The target is a thioesterase from Alphaproteobacteria, a type of enzyme that hydrolyses thioester bonds. The site combines an exposed β-strand edge with a neighbouring helical patch rich in aromatic side chains.

Target sequence: MSAYQREILVRFAHCDPGGIVFYPRYFEMINGIVEDWFEDAVGVSFSGMLFHRNLATPTVHFDVDFVARSAMGERLTFFLTVERMGTSSFDLRHVGTCHGEERLRCAQTLLFTDAKAMKSLPIPDDLRPRMERYLTGG

Starting minibinder, 73 residues: MRARRLRNARLEFTLDGLEVEARLNDDGSITLEIRRENGRRIEIRITRRGPFVFDEELFRALEEVARIAARAQ

Predicted structure:
């Protein structure tokens, strides 16, 4: 129960003409995995947060290490863990692997905000314990 | 895109209402600072194996990173 896991097929649309992932596409993959994690594990979709709860989770910091190239047709396994839970902010760690080899490492800091005013809010009490299930070192 | 050429390892541009500054750090990584019109900021640090080549391909990639990161929820 320590990591949320997703597999992504590297498709033609992810790649440069040489068939290697164009690195901005990894940010799209990460965004999608976070969305999936909220829905599958935390119990709230992005649409539910936005349209029913007036919540957003903007990113305020990324630290990304492109460790090795990934090619069209490879299947990347991404692992997501929570590294830290603050009052309004939380830190995620992402690791993308293929055949056991690290391809990407990412640290990401997100903030809960009001979706209209974009002011920070405490992490909702109903969401916090579900997010904490993925907390490493805890 | 109204990018300025990188000078002293620093590049500034605007994109769809975002103000972006890219700089090469002493350790060879790149830092992007993205500022929205509402004052909210995003900082992105990118590291890779080997040095960055400062060409048009890199600048295009940094624009895409800024656009994608600014739209993340």
């Amino acid at each position: 129960m320590s990591a949320y896991q997703r597999e992504i097929l590297v498709r033609f649309a992810h790649c440069d003409p040489g068939g290697i992932v164009f690195y901005p596409r990894y940010f799209e993959m990460i965004n999608g995995i976070v969305e999936d994690w909220f829905e599958d594990a935390v119990g709230v979709s992005f649409s539910g947060m936005l349209f029913h709860r007036n919540l957003a989770t903007p990113t305020v910091h990324f630290d990304v290490d492109f460790v090795a190239r990934s090619a069209m047709g490879e299947r990347l396994t991404f692992f997501l863990t929570v590294e830290r839970m603050g009052t309004s902010s939380f830190d995620l760690r992402h690791v993308g692997t293929c055949h056991g080899e690290e391809r990407l490492r990412c640290a990401q800091t997100l903030l809960f905000t009001d979706a209209k005013a974009m002011k920070s809010l405490p992490i909702p009490d109903d969401l916090r314990p579900r997010m904490e299930r993925y907390l490493t070192g805890g | 895109m109204r990018a300025r050429r990188l000078r002293n390892a620093r590049l500034e541009f605007t994109l769809d209402g975002l103000e972006v500054e890219a700089r090469l750090n002493d350790d060879g990584s790149i830092t992007l600072e993205i500022r929205r019109e509402n004052g909210r900021r995003i900082e992105i640090r990118i590291t890779r194996r080997g040095p960055f080549v400062f060409d048009e391909e890199l600048f295009r990639a940094l624009e895409e990173v800024a656009r994608i990161a600014a739209r993340a929820q």

The binder's Glu43, Arg45 and Thr47 pair through backbone hydrogen bonds with the target strand running from Val60 to Phe66. Alongside, a binder helix sets Ala61, Glu64, Val65 and Ile68 against the target between Phe22 and Glu28. All structures and outcomes here come from computation, not from measurement. Each mutant is compared with the baseline, the best design so far.

## Position 73

The binder's last residue, Gln73, rests against target Phe46. What happens with asparagine in place of Gln73?

Result: Predicted binding is about the same, and the baseline stays. The shorter amide only grazes target Phe46, Thr57 and Pro58, which suggests that the original contact contributes little.

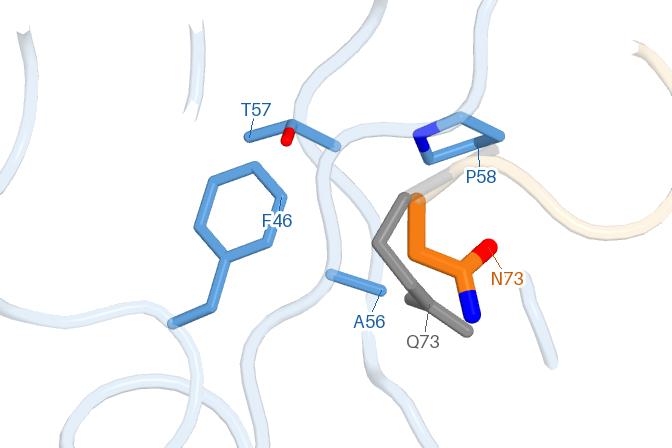
Asparagine (orange) in place of binder Gln73 (gray), with target Phe46, Ala56, Thr57 and Pro58 in blue. Dashes in these pictures mark polar contacts in a single prediction; the description keeps to bonds found in a majority of the models.

## Position 49

Arg49, in a binder loop, lightly brushes target Phe66 and Val67. How does the design fare with glutamate in place of Arg49?

Result: The mutation is predicted to diminish binding greatly and is dropped. The mutant cannot be placed reliably on the target. The old contacts do not explain so large a loss, though repulsion from nearby target Asp65 is one possibility.

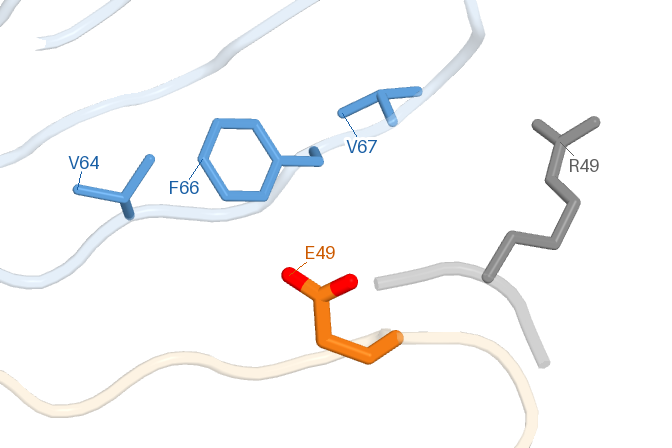
Glutamate in place of binder Arg49, overlaid on the baseline pose beside target Val64, Phe66 and Val67.

## Position 44

From the binder's pairing strand, Ile44 lies against target Phe27 and Phe62. What does lysine in place of Ile44 do?

Result: Lysine is predicted to diminish binding sharply, so isoleucine stays. No dependable bound arrangement emerges. Burying a charge against two aromatic rings, with no acidic partner, is probably costly.

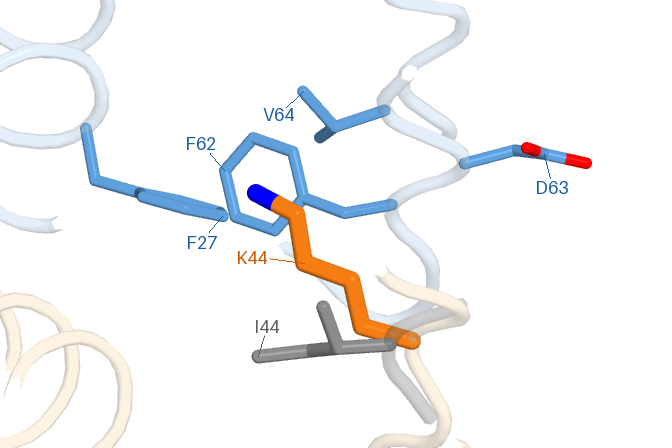
Lysine in place of binder Ile44, overlaid on the baseline pose beside target Phe27, Phe62, Asp63 and Val64.

## Position 44 again

Facing the same target rings, Phe27 and Phe62, what follows from leucine in place of binder Ile44?

Result: This mutation, too, is predicted to diminish binding greatly and is discarded. Leucine still meets both rings, so the contacts offer no explanation. Isoleucine branches at its β-carbon, which favors strand geometry, and that shape may matter as well as its hydrophobicity.

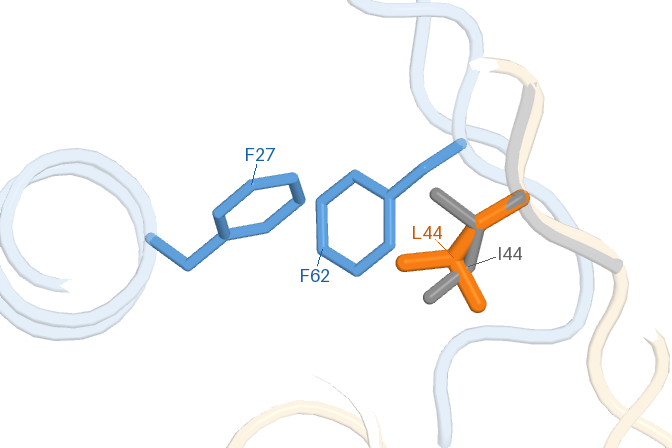
Leucine in place of binder Ile44, with target Phe27 and Phe62.

## Positions 43 and 72

Besides pairing with target Val60 and Phe62, binder Glu43 leans on target His61 and hydrogen-bonds to it. Ala72, in the binder's tail, skims target Asn31. What comes of serine in place of both Glu43 and Ala72?

Result: Together they are predicted to boost binding, and this mutant becomes the baseline. Ser43 keeps the strand pairing and the hydrogen bond to target His61, adding another to that residue that involves the backbone. Ser72 makes no lasting contact. A compact polar side chain may suit the strand edge, but neither mutation is tested alone.

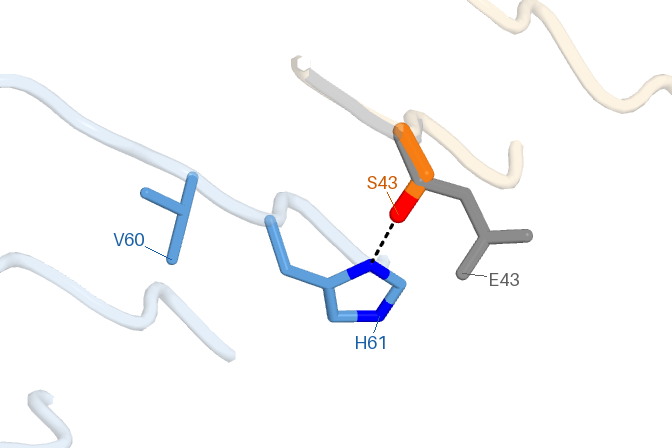
Serine in place of binder Glu43, with target Val60 and His61.

## Positions 68 and 72

Ile68 on the binder helix sits against target Pro24, Phe27 and Glu28, while binder Ser72 has no regular partner. What is the effect of asparagine in place of Ile68, with methionine in place of Ser72?

Result: The pair is predicted to diminish binding, and neither is kept. Asn68 retains only target Glu28, while Met72 reaches target Asn31 and Phe62. Losing nonpolar cover over the proline and phenylalanine plausibly outweighs the new tail contacts, although the two effects cannot be separated.

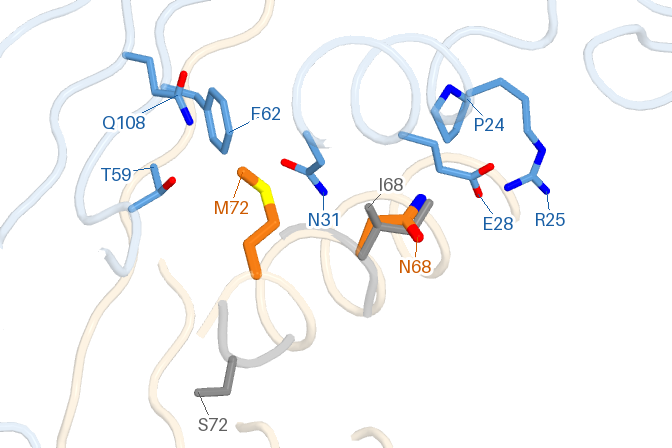
Asparagine in place of binder Ile68 and methionine in place of Ser72, with target residues including Pro24, Glu28, Asn31 and Phe62.

## Back to position 44

Binder Ile44 still contacts target Phe27 and Phe62 in this baseline. How does serine in place of Ile44 compare?

Result: Serine is predicted to diminish binding and is set aside. It keeps target Phe62 but loses Phe27, while binder Ile42 settles against target Thr59, Val60 and Phe62. Lysine, leucine and serine all lack isoleucine's β-branched, nonpolar shape, which may be what this position needs.

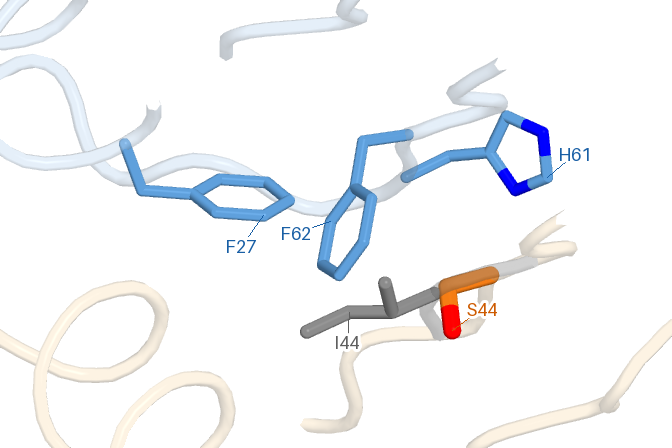
Serine in place of binder Ile44, with target Phe27, His61 and Phe62.

## Positions 64 and 73

Glu64 on the binder helix touches target Pro24 and forms a salt bridge with Arg25, but lies near the target's similarly charged Glu28. Binder Gln73 meets target Phe46. What happens with alanine in place of Glu64 and serine in place of Gln73?

Result: Binding is predicted to hold roughly steady, leaving the baseline as it is. Ala64 contacts target Phe22 and Pro24, Ser73 grazes target Thr57, Pro58 and Leu110, and binder Arg60 loses its contact with Phe22. Removing an attraction and a repulsion together may roughly cancel out.

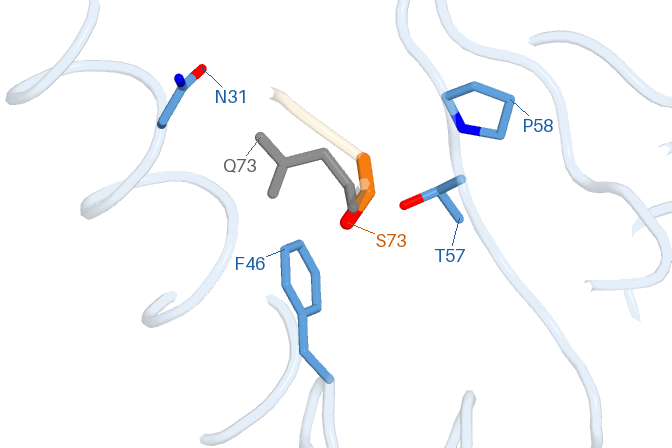
Serine in place of binder Gln73, with target Asn31, Phe46, Thr57 and Pro58.

## Position 61

Ala61 on the binder helix presses against target Phe22 and Pro24. What does glycine in place of Ala61 do?

Result: Glycine is predicted to boost binding and joins the baseline. Gly61 itself only skims target Phe22, Tyr23 and Pro24. However, binder Glu57 now meets Phe22, and binder Leu58 gains both packing and a backbone hydrogen bond with Tyr23. Glycine usually destabilizes a helix, but removing the methyl group may let this one settle closer to the target.

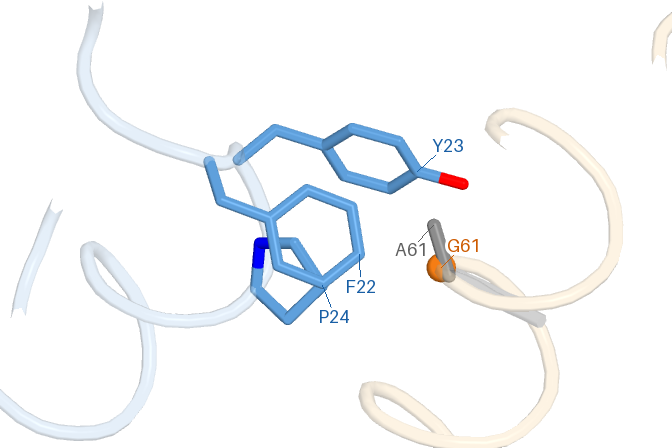
Glycine in place of binder Ala61, with target Phe22, Tyr23 and Pro24.

## Position 73 again

In the new baseline, binder Gln73 only brushes target Thr57 and Pro58. How does asparagine in place of Gln73 fare here?

Result: Little change in binding is predicted, and glutamine stays. Asn73 contacts target Phe46 and hydrogen-bonds to target Thr57, including its backbone. Such bonds at a mobile chain end may do little more than replace bonds to water.

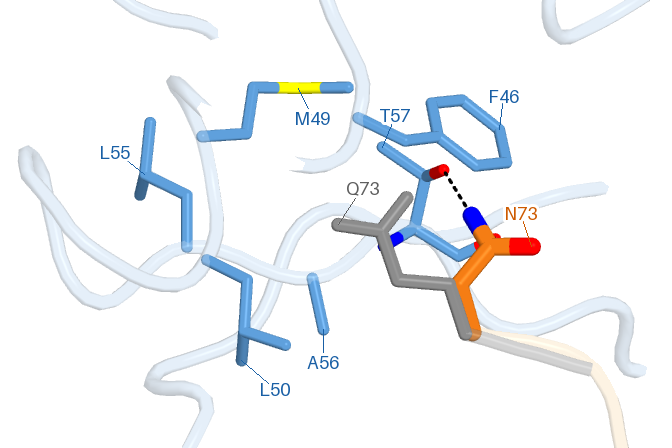
Asparagine in place of binder Gln73, with target residues including Phe46, Ala56 and Thr57.

## Positions 49 and 60

Binder Arg49 grazes target Phe66 and Val67, and Arg60 on the binder helix lies against target Phe22. What follows from glutamate in place of Arg49 together with tyrosine in place of Arg60?

Result: The combination is predicted to diminish binding severely and is dropped. Its placement on the target is uncertain. Glu49 alone causes a large predicted loss in the starting design, so it could account for this one, leaving tyrosine's effect unknown.

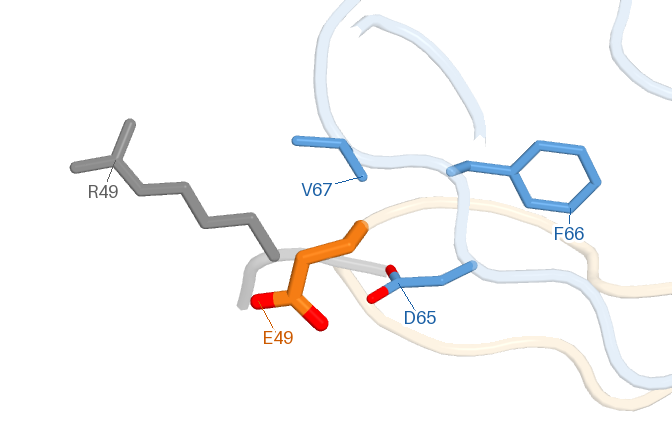
Glutamate in place of binder Arg49, overlaid on the baseline pose beside target Asp65, Phe66 and Val67.

## Position 42

Ile42 on the binder's pairing strand makes only glancing contact with target Thr59 and Val60. What is the effect of lysine in place of Ile42?

Result: The mutant is predicted to bind about as well as the baseline and is not adopted. Lys42 rests along both residues, and binder Arg40 gains contact with target Val60 and Leu111. This position is probably exposed enough for lysine to keep its charge in water.

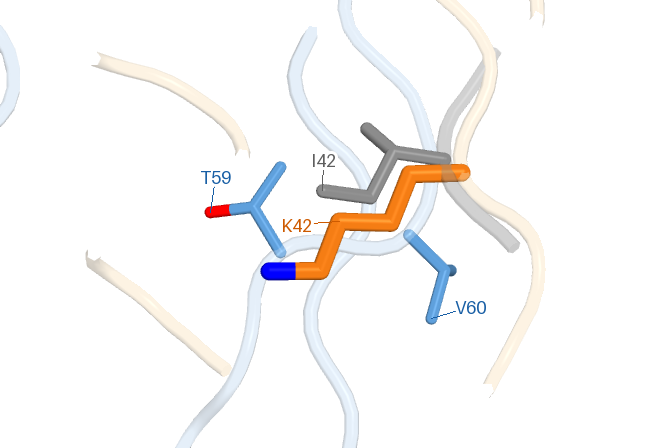
Lysine in place of binder Ile42, with target Thr59 and Val60.

## Positions 42 and 73

Binder Ile42 skims target Thr59 and Val60, as binder Gln73 does target Thr57 and Pro58. What happens with lysine in place of Ile42 and asparagine in place of Gln73 together?

Result: Predicted binding again scarcely moves, and the baseline holds. Binder Lys42 and Arg40 repeat the previous mutant's contacts, while Asn73 only brushes target Ala56, Thr57 and Pro58. Its earlier hydrogen bonds do not recur, consistent with a loosely held tail.

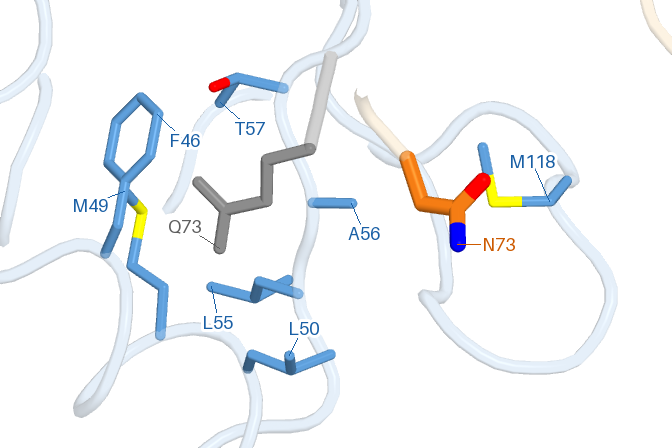
Asparagine in place of binder Gln73, with target residues including Phe46, Ala56, Thr57 and Met118.

## Position 57

Glu57 on the binder helix touches target Phe22 and sits near another negative charge, target Asp16. How does methionine in place of Glu57 compare?

Result: No clear shift in binding is predicted, so glutamate remains. Met57 keeps the contact with target Phe22 and removes the pairing of like charges. That repulsion may be weak because water screens it.

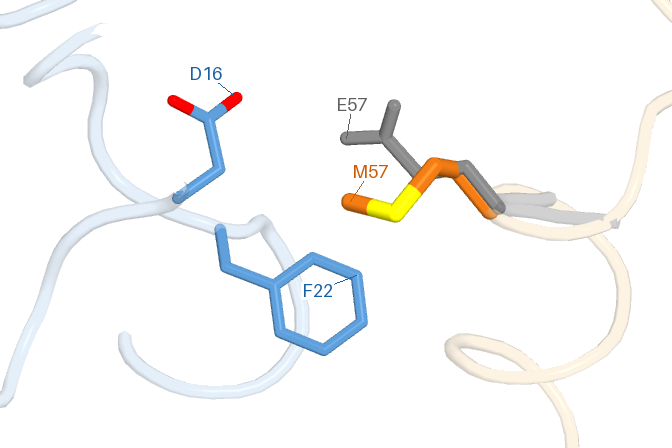
Methionine in place of binder Glu57, with target Asp16 and Phe22.

## Position 65

Val65 on the binder helix nestles against target Tyr23, Pro24 and Phe27. What does methionine in place of Val65 do?

Result: Methionine leaves predicted binding essentially unchanged and is not carried forward. It meets the same target residues, while binder Glu64 now leans on target Arg25 and approaches target Glu28. The patch seems able to accommodate a longer, flexible nonpolar side chain.

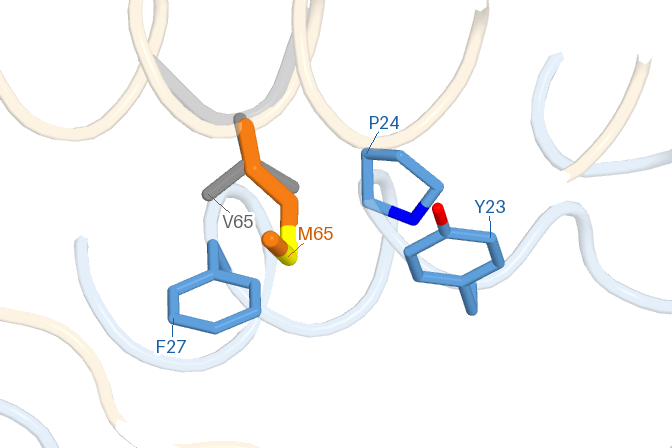
Methionine in place of binder Val65, with target Tyr23, Pro24 and Phe27.

## Positions 41 and 60

Arg41 on the binder strand just reaches target Val60, and binder Arg60 rests on target Phe22. What comes of glutamate in place of Arg41 with phenylalanine in place of Arg60?

Result: These mutations are predicted to diminish binding greatly, and both are discarded. Glu41 still grazes target Val60, and Phe60 only skims target Phe22. Elsewhere, binder Arg49 gains a salt bridge with target Asp65 and backbone pairing with Phe66, but nears the target's positive Arg105. These shifts do not readily explain the size of the loss, and neither mutation can be singled out.

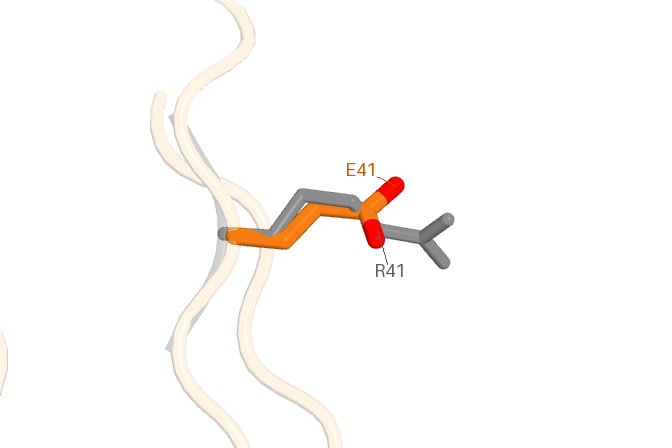
Glutamate in place of binder Arg41, with no target residue near enough to be drawn.

## What this target asks of a binder

The best design overall carries serine in place of Glu43, glycine in place of Ala61 and serine in place of Ala72. It is predicted to bind better than the start, with a confidently modelled interface.

Final sequence: MRARRLRNARLEFTLDGLEVEARLNDDGSITLEIRRENGRRISIRITRRGPFVFDEELFRGLEEVARIAARSQ

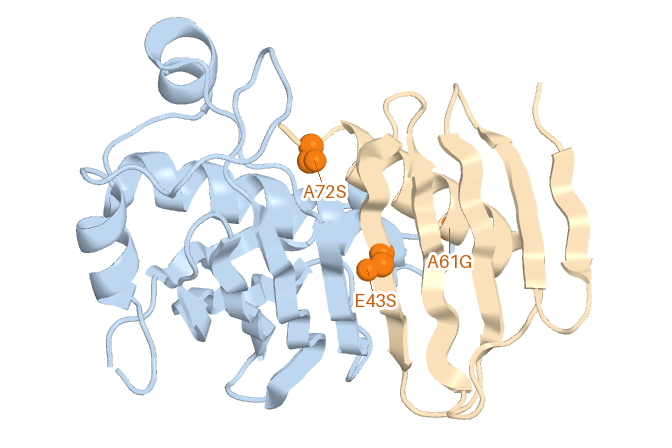
The final complex, with the target pale blue, the binder pale orange and the side chains that differ from the start as orange spheres.

The predictions favor a binder strand whose positions 43, 45 and 47 pair with the target backbone from Val60 to Phe66. Isoleucine at binder position 44, against target Phe27 and Phe62, outperforms every replacement tried. A small polar serine fits at 43 beside target His61, though its benefit is seen only together with Ser72. Along the same strand, binder Arg45 forms a salt bridge with target Asp63, and binder Ile46 covers target Phe66.

On the binder helix, the predictions favor glycine over alanine at 61, apparently letting its neighbours engage target Phe22 and Tyr23. Nonpolar side chains suit the surface around target Pro24 and Phe27: valine or methionine at binder position 65, and probably isoleucine at 68. Binder positions 42, 57, 64 and 73 tolerate the mutations tried without a predicted gain, even where contacts are added.

The predictions argue against replacing binder Ile44, even with leucine, and against glutamate at 49. They also disfavor Asn68 combined with Met72, and Glu41 combined with Phe60. Keeping the binder's arginines at 41 and 60 is therefore the cautious choice, although neither is tested alone.